The starting design is an 81-residue minibinder set against bacterial phosphopantetheine adenylyltransferase, an enzyme of coenzyme A biosynthesis. Every structure here is computed, and every effect on binding is a judgment drawn from a predicted interface, with nothing measured.

Target sequence: MNHKIVIYPGTFDPMHMGHIDIIERASRIFDEVIIAIAVNIDKNPLFTVEERMDLAIGATSHLKNIKALSTDGLIADFAKTHKACGLIRGLRHVSDFEFEFQMATMNNHLNPDVSTLLMVTSDKYVHINSSMVKNVSKLNGDIAKYVPANVLSALKSKFN

Starting binder sequence: MFFIDFEDEELDFIEIKYEKNYEGPDGEIASGILFILHLKNGKELRFFFPLNEETFEMSEEGKRDFREFLRKVSRAIERNQ

Predicted complex (target, then binder):
């Protein structure tokens, strides 16, 4: 039986349409996608882990094979625990390829049953990152087309 | 020397995995990194780069081959954009 479980790790503070694009593509390719939300992120997250999990679940409610879970340890161990066959990484620029190769080598050494899956970011979303989303929202800019509706609402609540 | 033929199909995603006992076409067994280029039509293109088991480094010849591979993959991605 080839039940393919993949993990999409990240901070997701917050999730944006670049993330959704990758999740939707992975959802069509694999049997299950686990969004793995990092507990230990930079020193000033806008959203708590619980908020980021709720936003991820709401933003992917149109998909039937998505889970959102938090993790505070090595992603290789998390992947082993959940019997994942792959770790998804978004690739925005070809110049990041060498870094992703080095990371994949280390992760596969720790867990040889787990591949790294590089998904090239759509041109439509290559310019979106969570920092840009937060900065534009803080200045009351229109970000509706860059984030899911639930994330838009949450950002408005944080900055009012 | 790396020949990459996408046959006018777009790259879907790149799979990277470490293989401890990869068997080459000549029957040689080596450890290293396997790249699998997944095309949107389901075709797979496979490229293997041996690594030293103690240092996890490529040989100098391997590094040259890997740089050429990166260049060709980069050009293919850029053409599809």
């Amino acid at each position: 039986m080839n039940h393919k479980i993949v993990i999409y790790p990240g901070t997701f503070d917050p999730m944006h349409m670049g993330h959704i694009d990758i999740i939707e593509r992975a959802s069509r390719i694999f049997d299950e996608v686990i969004i793995a939300i990092a507990v230990n992120i930079d020193k000033n997250p806008l959203f708590t882990v619980e908020e980021r999990m709720d936003l991820a679940i709401g933003a992917t409610s149109h998909l039937k094979n998505i889970k959102a879970l938090s993790t505070d340890g090595l992603i290789a161990d998390f992947a082993k625990t959940h019997k994942a066959c792959g770790l998804i990484r978004g690739l925005r620029h070809v110049s990041d390829f060498e870094f992703e190769f080095q990371m994949a080598t280390m992760n596969n050494h720790l867990n040889p049953d787990v591949s790294t899956l590089l998904m090239v970011t759509s041109d439509k979303y290559v310019h979106i990152n969570s920092s840009m989303v937060k900065n534009v929202s803080k200045l009351n800019g229109d970000i509706a087309k860059y984030v899911p509706a639930n994330v838009l609402s949450a950002l408005k609540s944080k900055f009012n | 020397m790396f020949f990459i033929d996408f046959e006018d199909e777009e790259l879907d995603f790149i799979e990277i995995k470490y293989e401890k006992n990869y068997e080459g076409p000549d029957g040689e067994i080596a450890s290293g990194i396997l790249f699998i280029l997944h095309l949107k039509n389901g075709k797979e293109l496979r490229f293997f780069f041996p690594l030293n088991e103690e240092t996890f480094e490529m040989s100098e010849e391997g590094k040259r081959d890997f740089r050429e591979f990166l260049r060709k993959v980069s050009r293919a991605i850029e053409r599809n954009q």

The binder lays its first strand alongside a target strand, with backbone hydrogen bonds from binder I14 to target L118 and from binder I16 to target T116. Side chains point off both faces of this pairing. On one, binder F13 and E15 meet target L117. On the other, binder I14 and I16 face a target helix carrying F97, F101 and A104, which the binder's fourth strand and first helix also help to cover.

Each round swaps one or two binder residues in the template, meaning the best design so far, and compares the variant with it.

Round 1 is Y18S+F56M. Binder Y18 rests against target N108, and F56, in a loop, against target H109. The predicted strength of binding persists, and the template stays. Serine still reaches N108, while methionine finds no steady partner, suggesting that neither ring is essential.

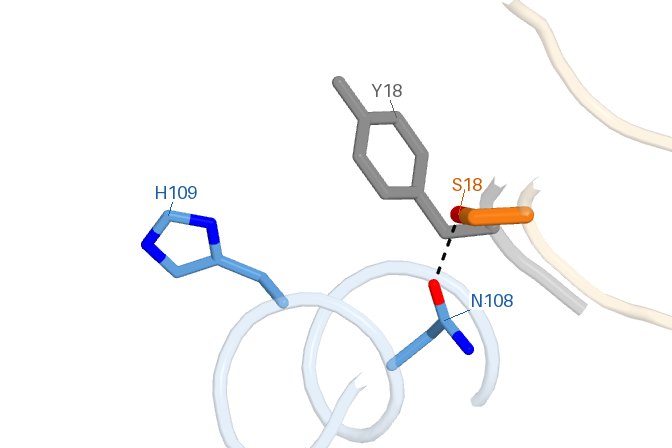
Y18S beside target N108 and H109, with the old side chain gray, the new one orange and target residues blue. The close-ups each come from a single predicted structure, whose polar contacts are dashed; the discussion ignores those that don't recur across predictions.

Round 2 is I14S. The isoleucine touches target F97 while its backbone pairs with target L118. According to the prediction, this variant binds far worse than the template, and it is dropped. It has no reliable placement on the target. Serine can make the same backbone bonds, so the likely trouble is the loss of hydrophobic bulk that shelters the strand pairing.

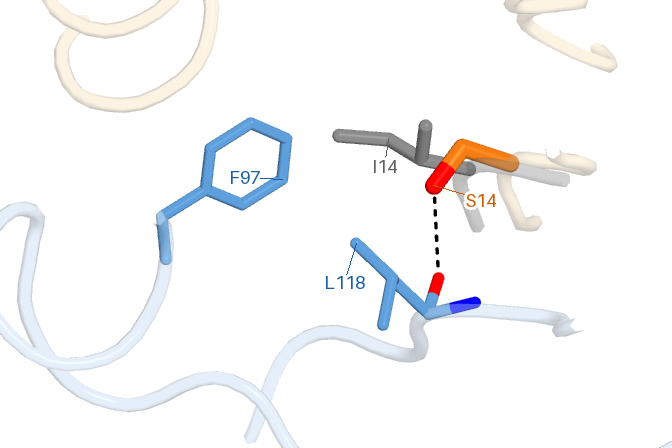
I14S with target F97 and L118.

Round 3 tries F56T alone, replacing the ring that leans on target H109. The computed verdict is an equivalent binder, so the template holds. Threonine keeps the H109 contact, which apparently needs no large side chain.

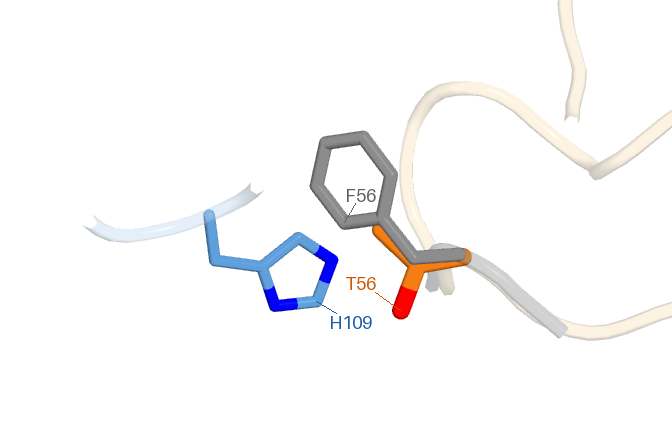
F56T near target H109, with the old binder laid onto the new pose.

Round 4 is F13R+I14N. Binder F13 lies in a hydrophobic patch of target I29, F30, L117 and M119, and I14 meets target F97 across the strand. The predicted outcome is a large loss of binding, and the pair is discarded. No dependable pose emerges. Both faces of the strand turn polar at once, probably a poor match for these greasy surfaces, though the blame cannot be divided.

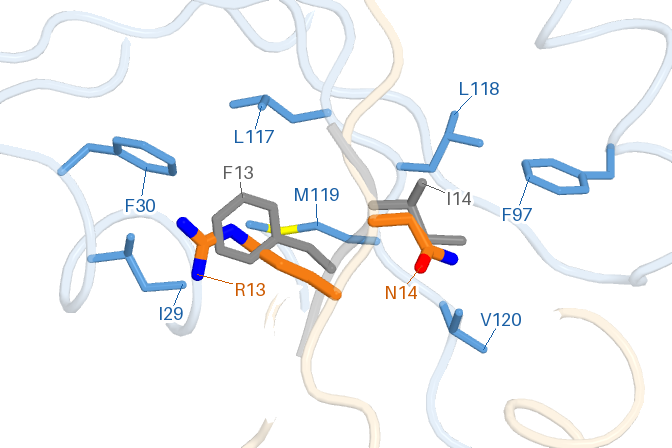
F13R+I14N laid onto the earlier pose, among target I29, F30, F97 and L117 through V120.

Round 5 is Q81M, at the binder's last residue, which touches target D123. With this swap the binder appears, in the model, to bind just as tightly, and glutamine stays. Methionine contacts target V126 instead, a trade at the chain end that seems to matter little.

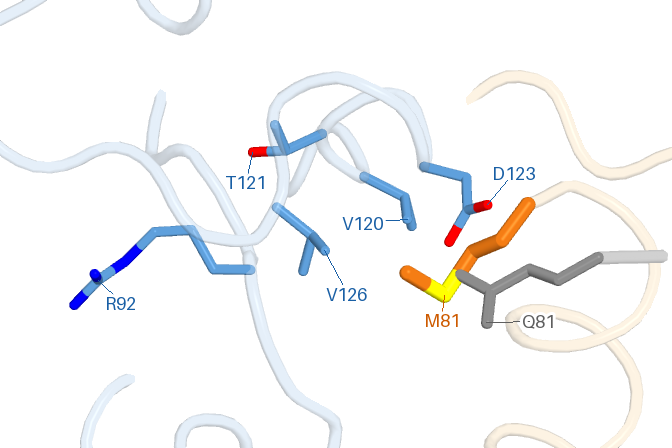
Q81M with target R92, V120, T121, D123 and V126.

Round 6 is I14L+K17G. Binder I14 contacts target F97, and K17 lies against target S115. The predicted strength of binding shrinks, so neither swap is kept. Leucine preserves the F97 contact and the backbone pairing and adds side-chain contact with target L118, whereas glycine only grazes target N108 and S115. Glycine may loosen the strand, but leucine's different shape could also contribute.

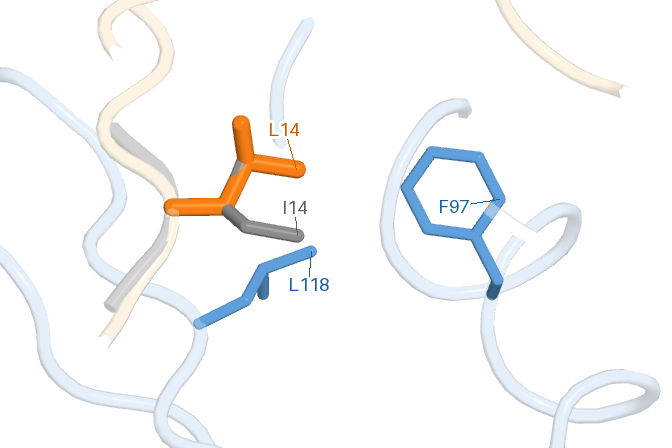
I14L with target F97 and L118.

Round 7 is F56Y+F66M. Binder F56 touches target H109, and F66, in the first helix, sits against target F101. According to the prediction, the variant binds much as the template does and does not replace it. Both contacts survive, so a flexible hydrophobic chain can apparently stand in for the ring at position 66.

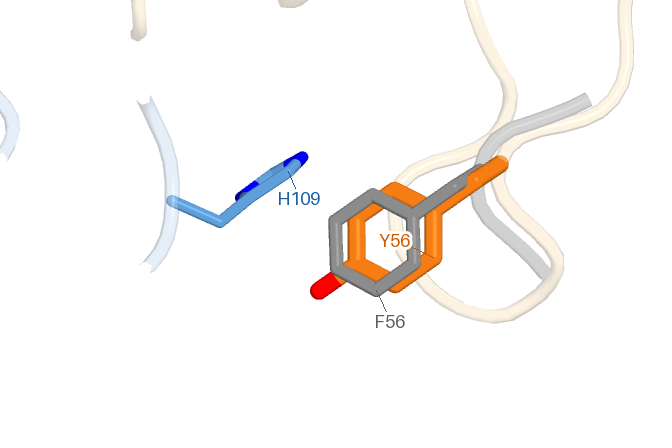
F56Y beside target H109.

Round 8 is I14R, again replacing the isoleucine next to target F97 and L118. The computed verdict is a severely impaired binder, which is set aside. The variant has no trustworthy docking position. Arginine has plenty of bulk, but it would bring a charge into nonpolar surroundings. Together with serine and asparagine, it suggests that position 14 needs to be hydrophobic.

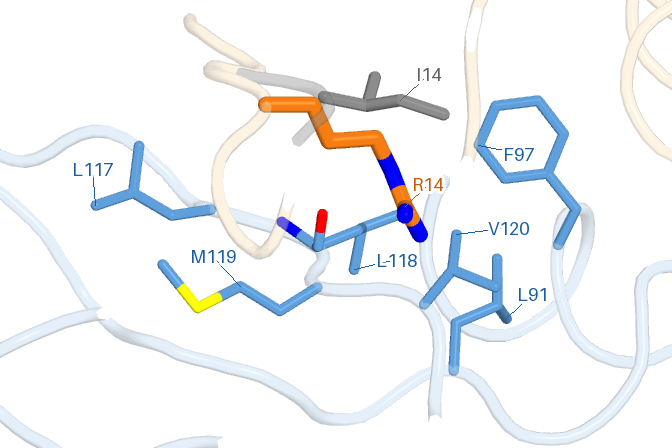
I14R laid onto the earlier pose, with target L91, F97 and L117 through V120.

Round 9 is K17Y+F69Y. Binder K17 meets target S115, while F69 only brushes target F97. The predicted outcome is a loss of binding, and the template stands. The pose is too uncertain for contacts to explain why. Both variants that replace K17 fare worse, but each carries a second swap, so the lysine's importance is unresolved.

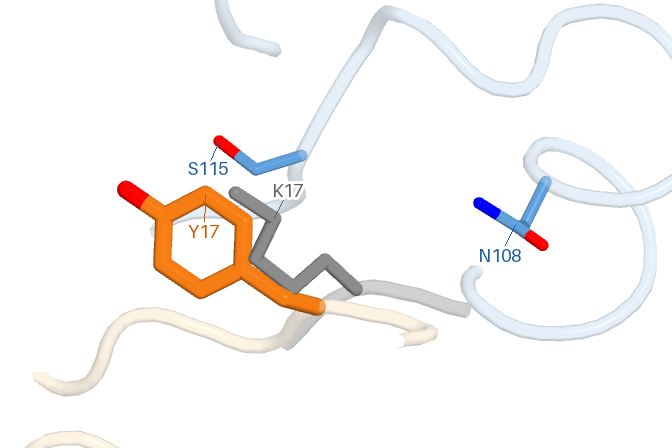
K17Y near target N108 and S115.

Round 10 is I33M+F35V, in the fourth strand. Both old residues touch target F101, and F35 also reaches target F97. With these swaps the binder is predicted to bind more tightly, and it becomes the template. M33 spans target F101, A104 and T105, V35 keeps F101, and binder I16 now reaches F101 as well. Lengthening one side chain while shrinking its neighbor may let the sheet fit the target helix more closely. The credit belongs to the pair.

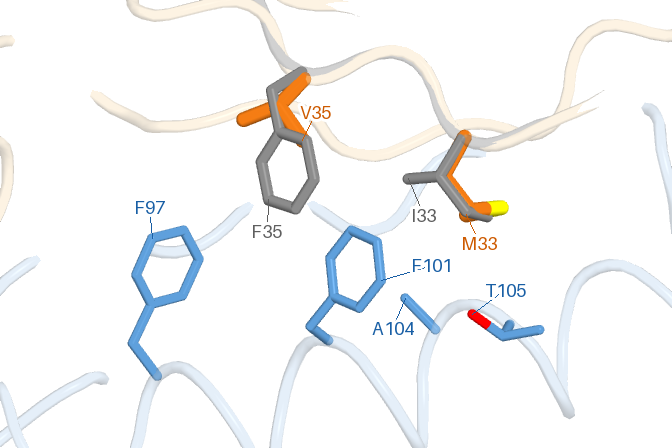
I33M+F35V against target F97, F101, A104 and T105.

Round 11 is D12Q, at the start of the pairing strand, where the aspartate has a backbone hydrogen bond with target R25. The predicted strength of binding grows, and Q12 is carried forward. That bond gives way to contact with target I29. Elsewhere, binder F49, F66 and I77 gain target F101, F97 and L91 respectively, while binder F13 loses target M119 and binder F56 loses target T105. A longer, uncharged side chain plausibly suits the edge of the hydrophobic patch, and the scattered changes suggest that the whole binder settles a little differently.

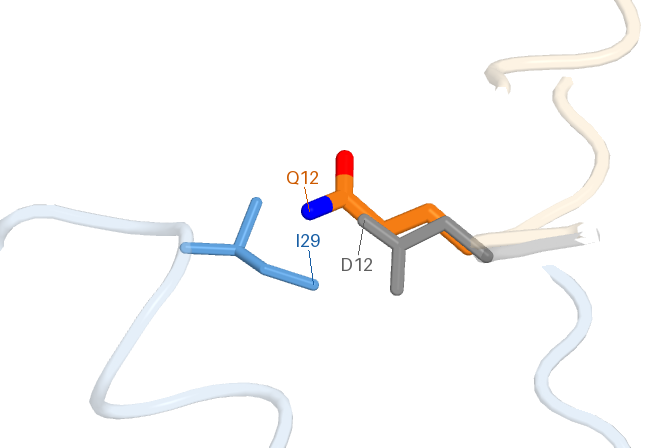
D12Q beside target I29.

Round 12 is I16V+Y18R. Binder I16 now touches target F97, F101, A104 and L118, and has a backbone hydrogen bond with target N108. Binder Y18 touches target N108 and H109. According to the prediction, this variant binds worse than the template, and it is left behind. Valine keeps the strand pairing but loses L118 and the N108 bond, and arginine loses H109. The shorter valine may underfill its pocket, although the new charge could share responsibility.

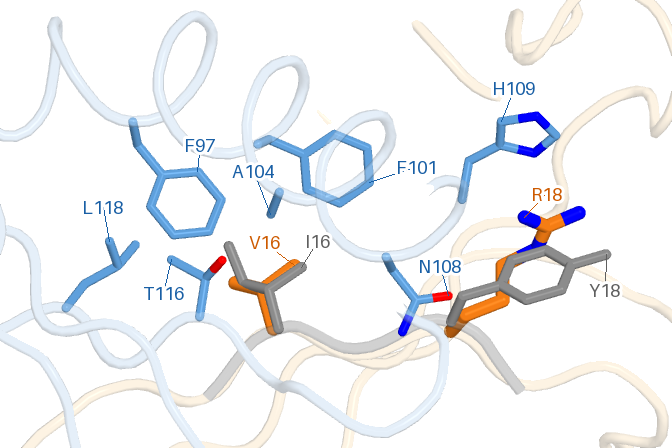
I16V+Y18R with target F97, F101, A104, N108, H109, T116 and L118.

Round 13 is L51F, at a loop residue that just skims target T105. The computed verdict is an equivalent binder, and leucine remains. The ring makes fuller contact with T105, a reminder that added contact at the rim need not improve a design.

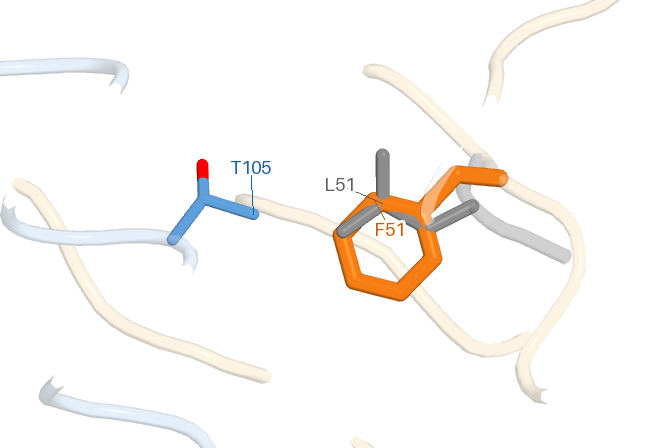
L51F beside target T105.

Round 14 is L11A+E15Q. Binder L11 has only a glancing contact with target V120, while E15 hydrogen-bonds to target S115 and lies against target L117. The predicted outcome is a loss of binding, so both swaps are dropped. Glutamine keeps the glutamate's contacts, alanine has no steady partner, and binder Q81 slips off V120. These small changes do not clearly explain the result; either the lost charge or the trimmed leucine might matter.

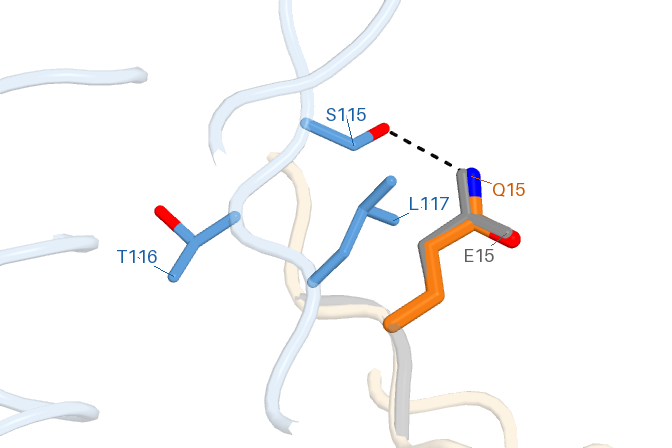
E15Q with target S115, T116 and L117.

Round 15 is F13R+Y18M. Binder F13 nestles among target I29, F30 and L117, and Y18 meets target N108 and H109. With these swaps the binder appears, by prediction, to bind far less tightly, and the template is unchanged. Arginine touches I29 and target M119 but gives up F30 and L117. Methionine loses H109 but keeps N108 and gains a backbone hydrogen bond there. Since position 18 accepted serine earlier, the likelier cause is a charge replacing the ring in the hydrophobic patch, though F13R is never tested alone.

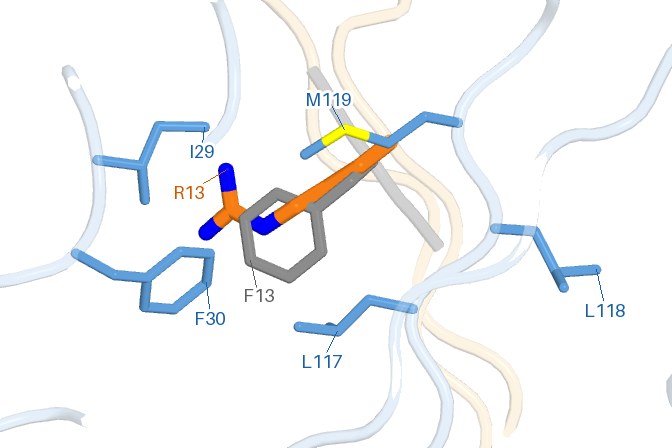
F13R with target I29, F30, L117, L118 and M119.

Round 16 is E9L+I16L. Binder E9, in a loop, has no steady target contact, while I16 sits among target F97, F101, A104 and L118. The predicted strength of binding grows, and this variant becomes the template. L9 still has no steady partner. L16 keeps those neighbors and the strand pairing and adds side-chain contacts with target E100 and T116, though the N108 bond goes. Binder N80 gains target V120, while binder I14, K17 and Y18 lose target F97, S115 and H109 respectively. Leucine branches farther from the backbone than isoleucine or valine and probably fills this pocket better, but an indirect effect of E9L cannot be excluded.

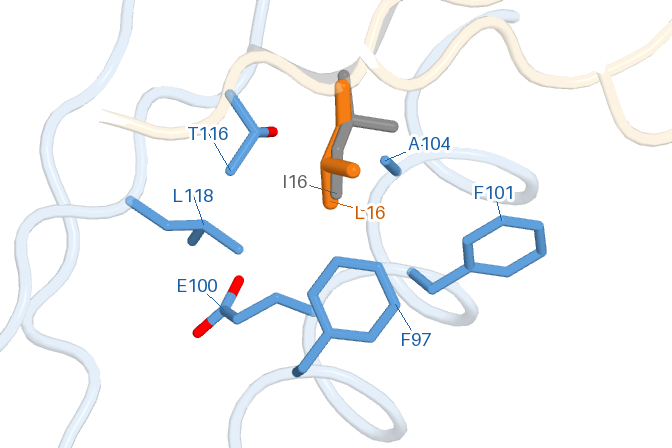
I16L among target F97, E100, F101, A104, T116 and L118.

Round 17 is I4P, at a loop residue with no regular partner on the target. According to the prediction, the variant binds no differently from the template, which is retained. Proline also stays clear of the target, and the loop seems to accept its rigidity.

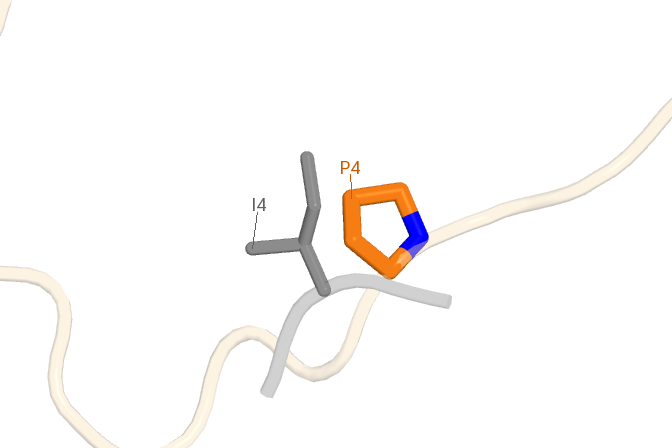
I4P, with no target residue close enough to be drawn.

Round 18 is F56M+F66Y. Binder F56 now only brushes target T105, and F66 touches target F97 and F101. The computed verdict is an equivalent binder, so neither swap is adopted. Methionine settles against T105 and tyrosine keeps both aromatic partners, its hydroxyl bringing no evident benefit.

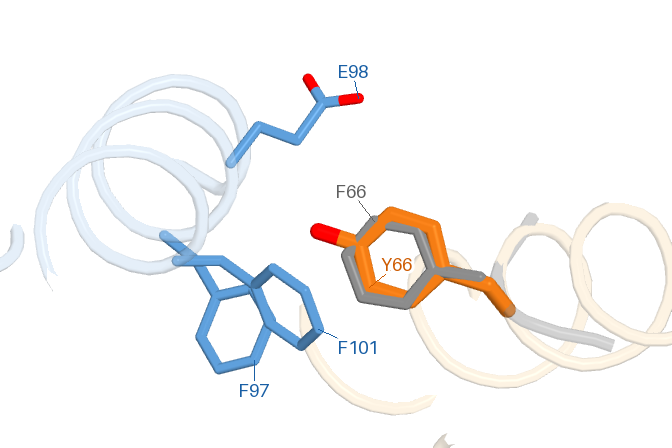
F66Y with target F97, E98 and F101.

The best design is the template from round 16, carrying E9L+D12Q+I16L+I33M+F35V. It is predicted to bind far better than the starting design, and its interface is modelled with confidence.

Final binder sequence: MFFIDFEDLELQFIELKYEKNYEGPDGEIASGMLVILHLKNGKELRFFFPLNEETFEMSEEGKRDFREFLRKVSRAIERNQ

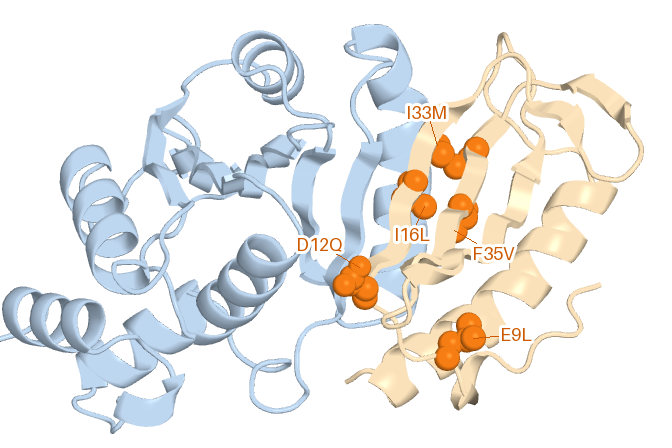
The final complex, with the target pale blue, the binder pale orange and side chains that differ from the start as orange spheres.

The predictions favor a binder that pairs a strand with target T116 and L118 and covers the hydrophobic surfaces on both sides. Binder positions 13, 14 and 16 form the core: phenylalanine at 13 against target I29, F30 and L117, isoleucine at 14, and leucine at 16, between the target's strand and helix. Uncharged glutamine is preferred to aspartate at 12, and glutamate at 15 maintains a hydrogen bond to target S115.

Around target F97 and F101, the predictions favor well-fitted nonpolar side chains, with methionine at binder position 33 paired with valine at 35, and an aromatic residue or methionine at 66. Binder positions 4, 51, 56 and 81 accept the swaps tried without gaining from them. The main things to avoid are polar or charged residues at 14 and, probably, arginine at 13. Shortening residue 16, replacing K17 and combining L11A with E15Q also call for caution, though that evidence comes only from paired swaps.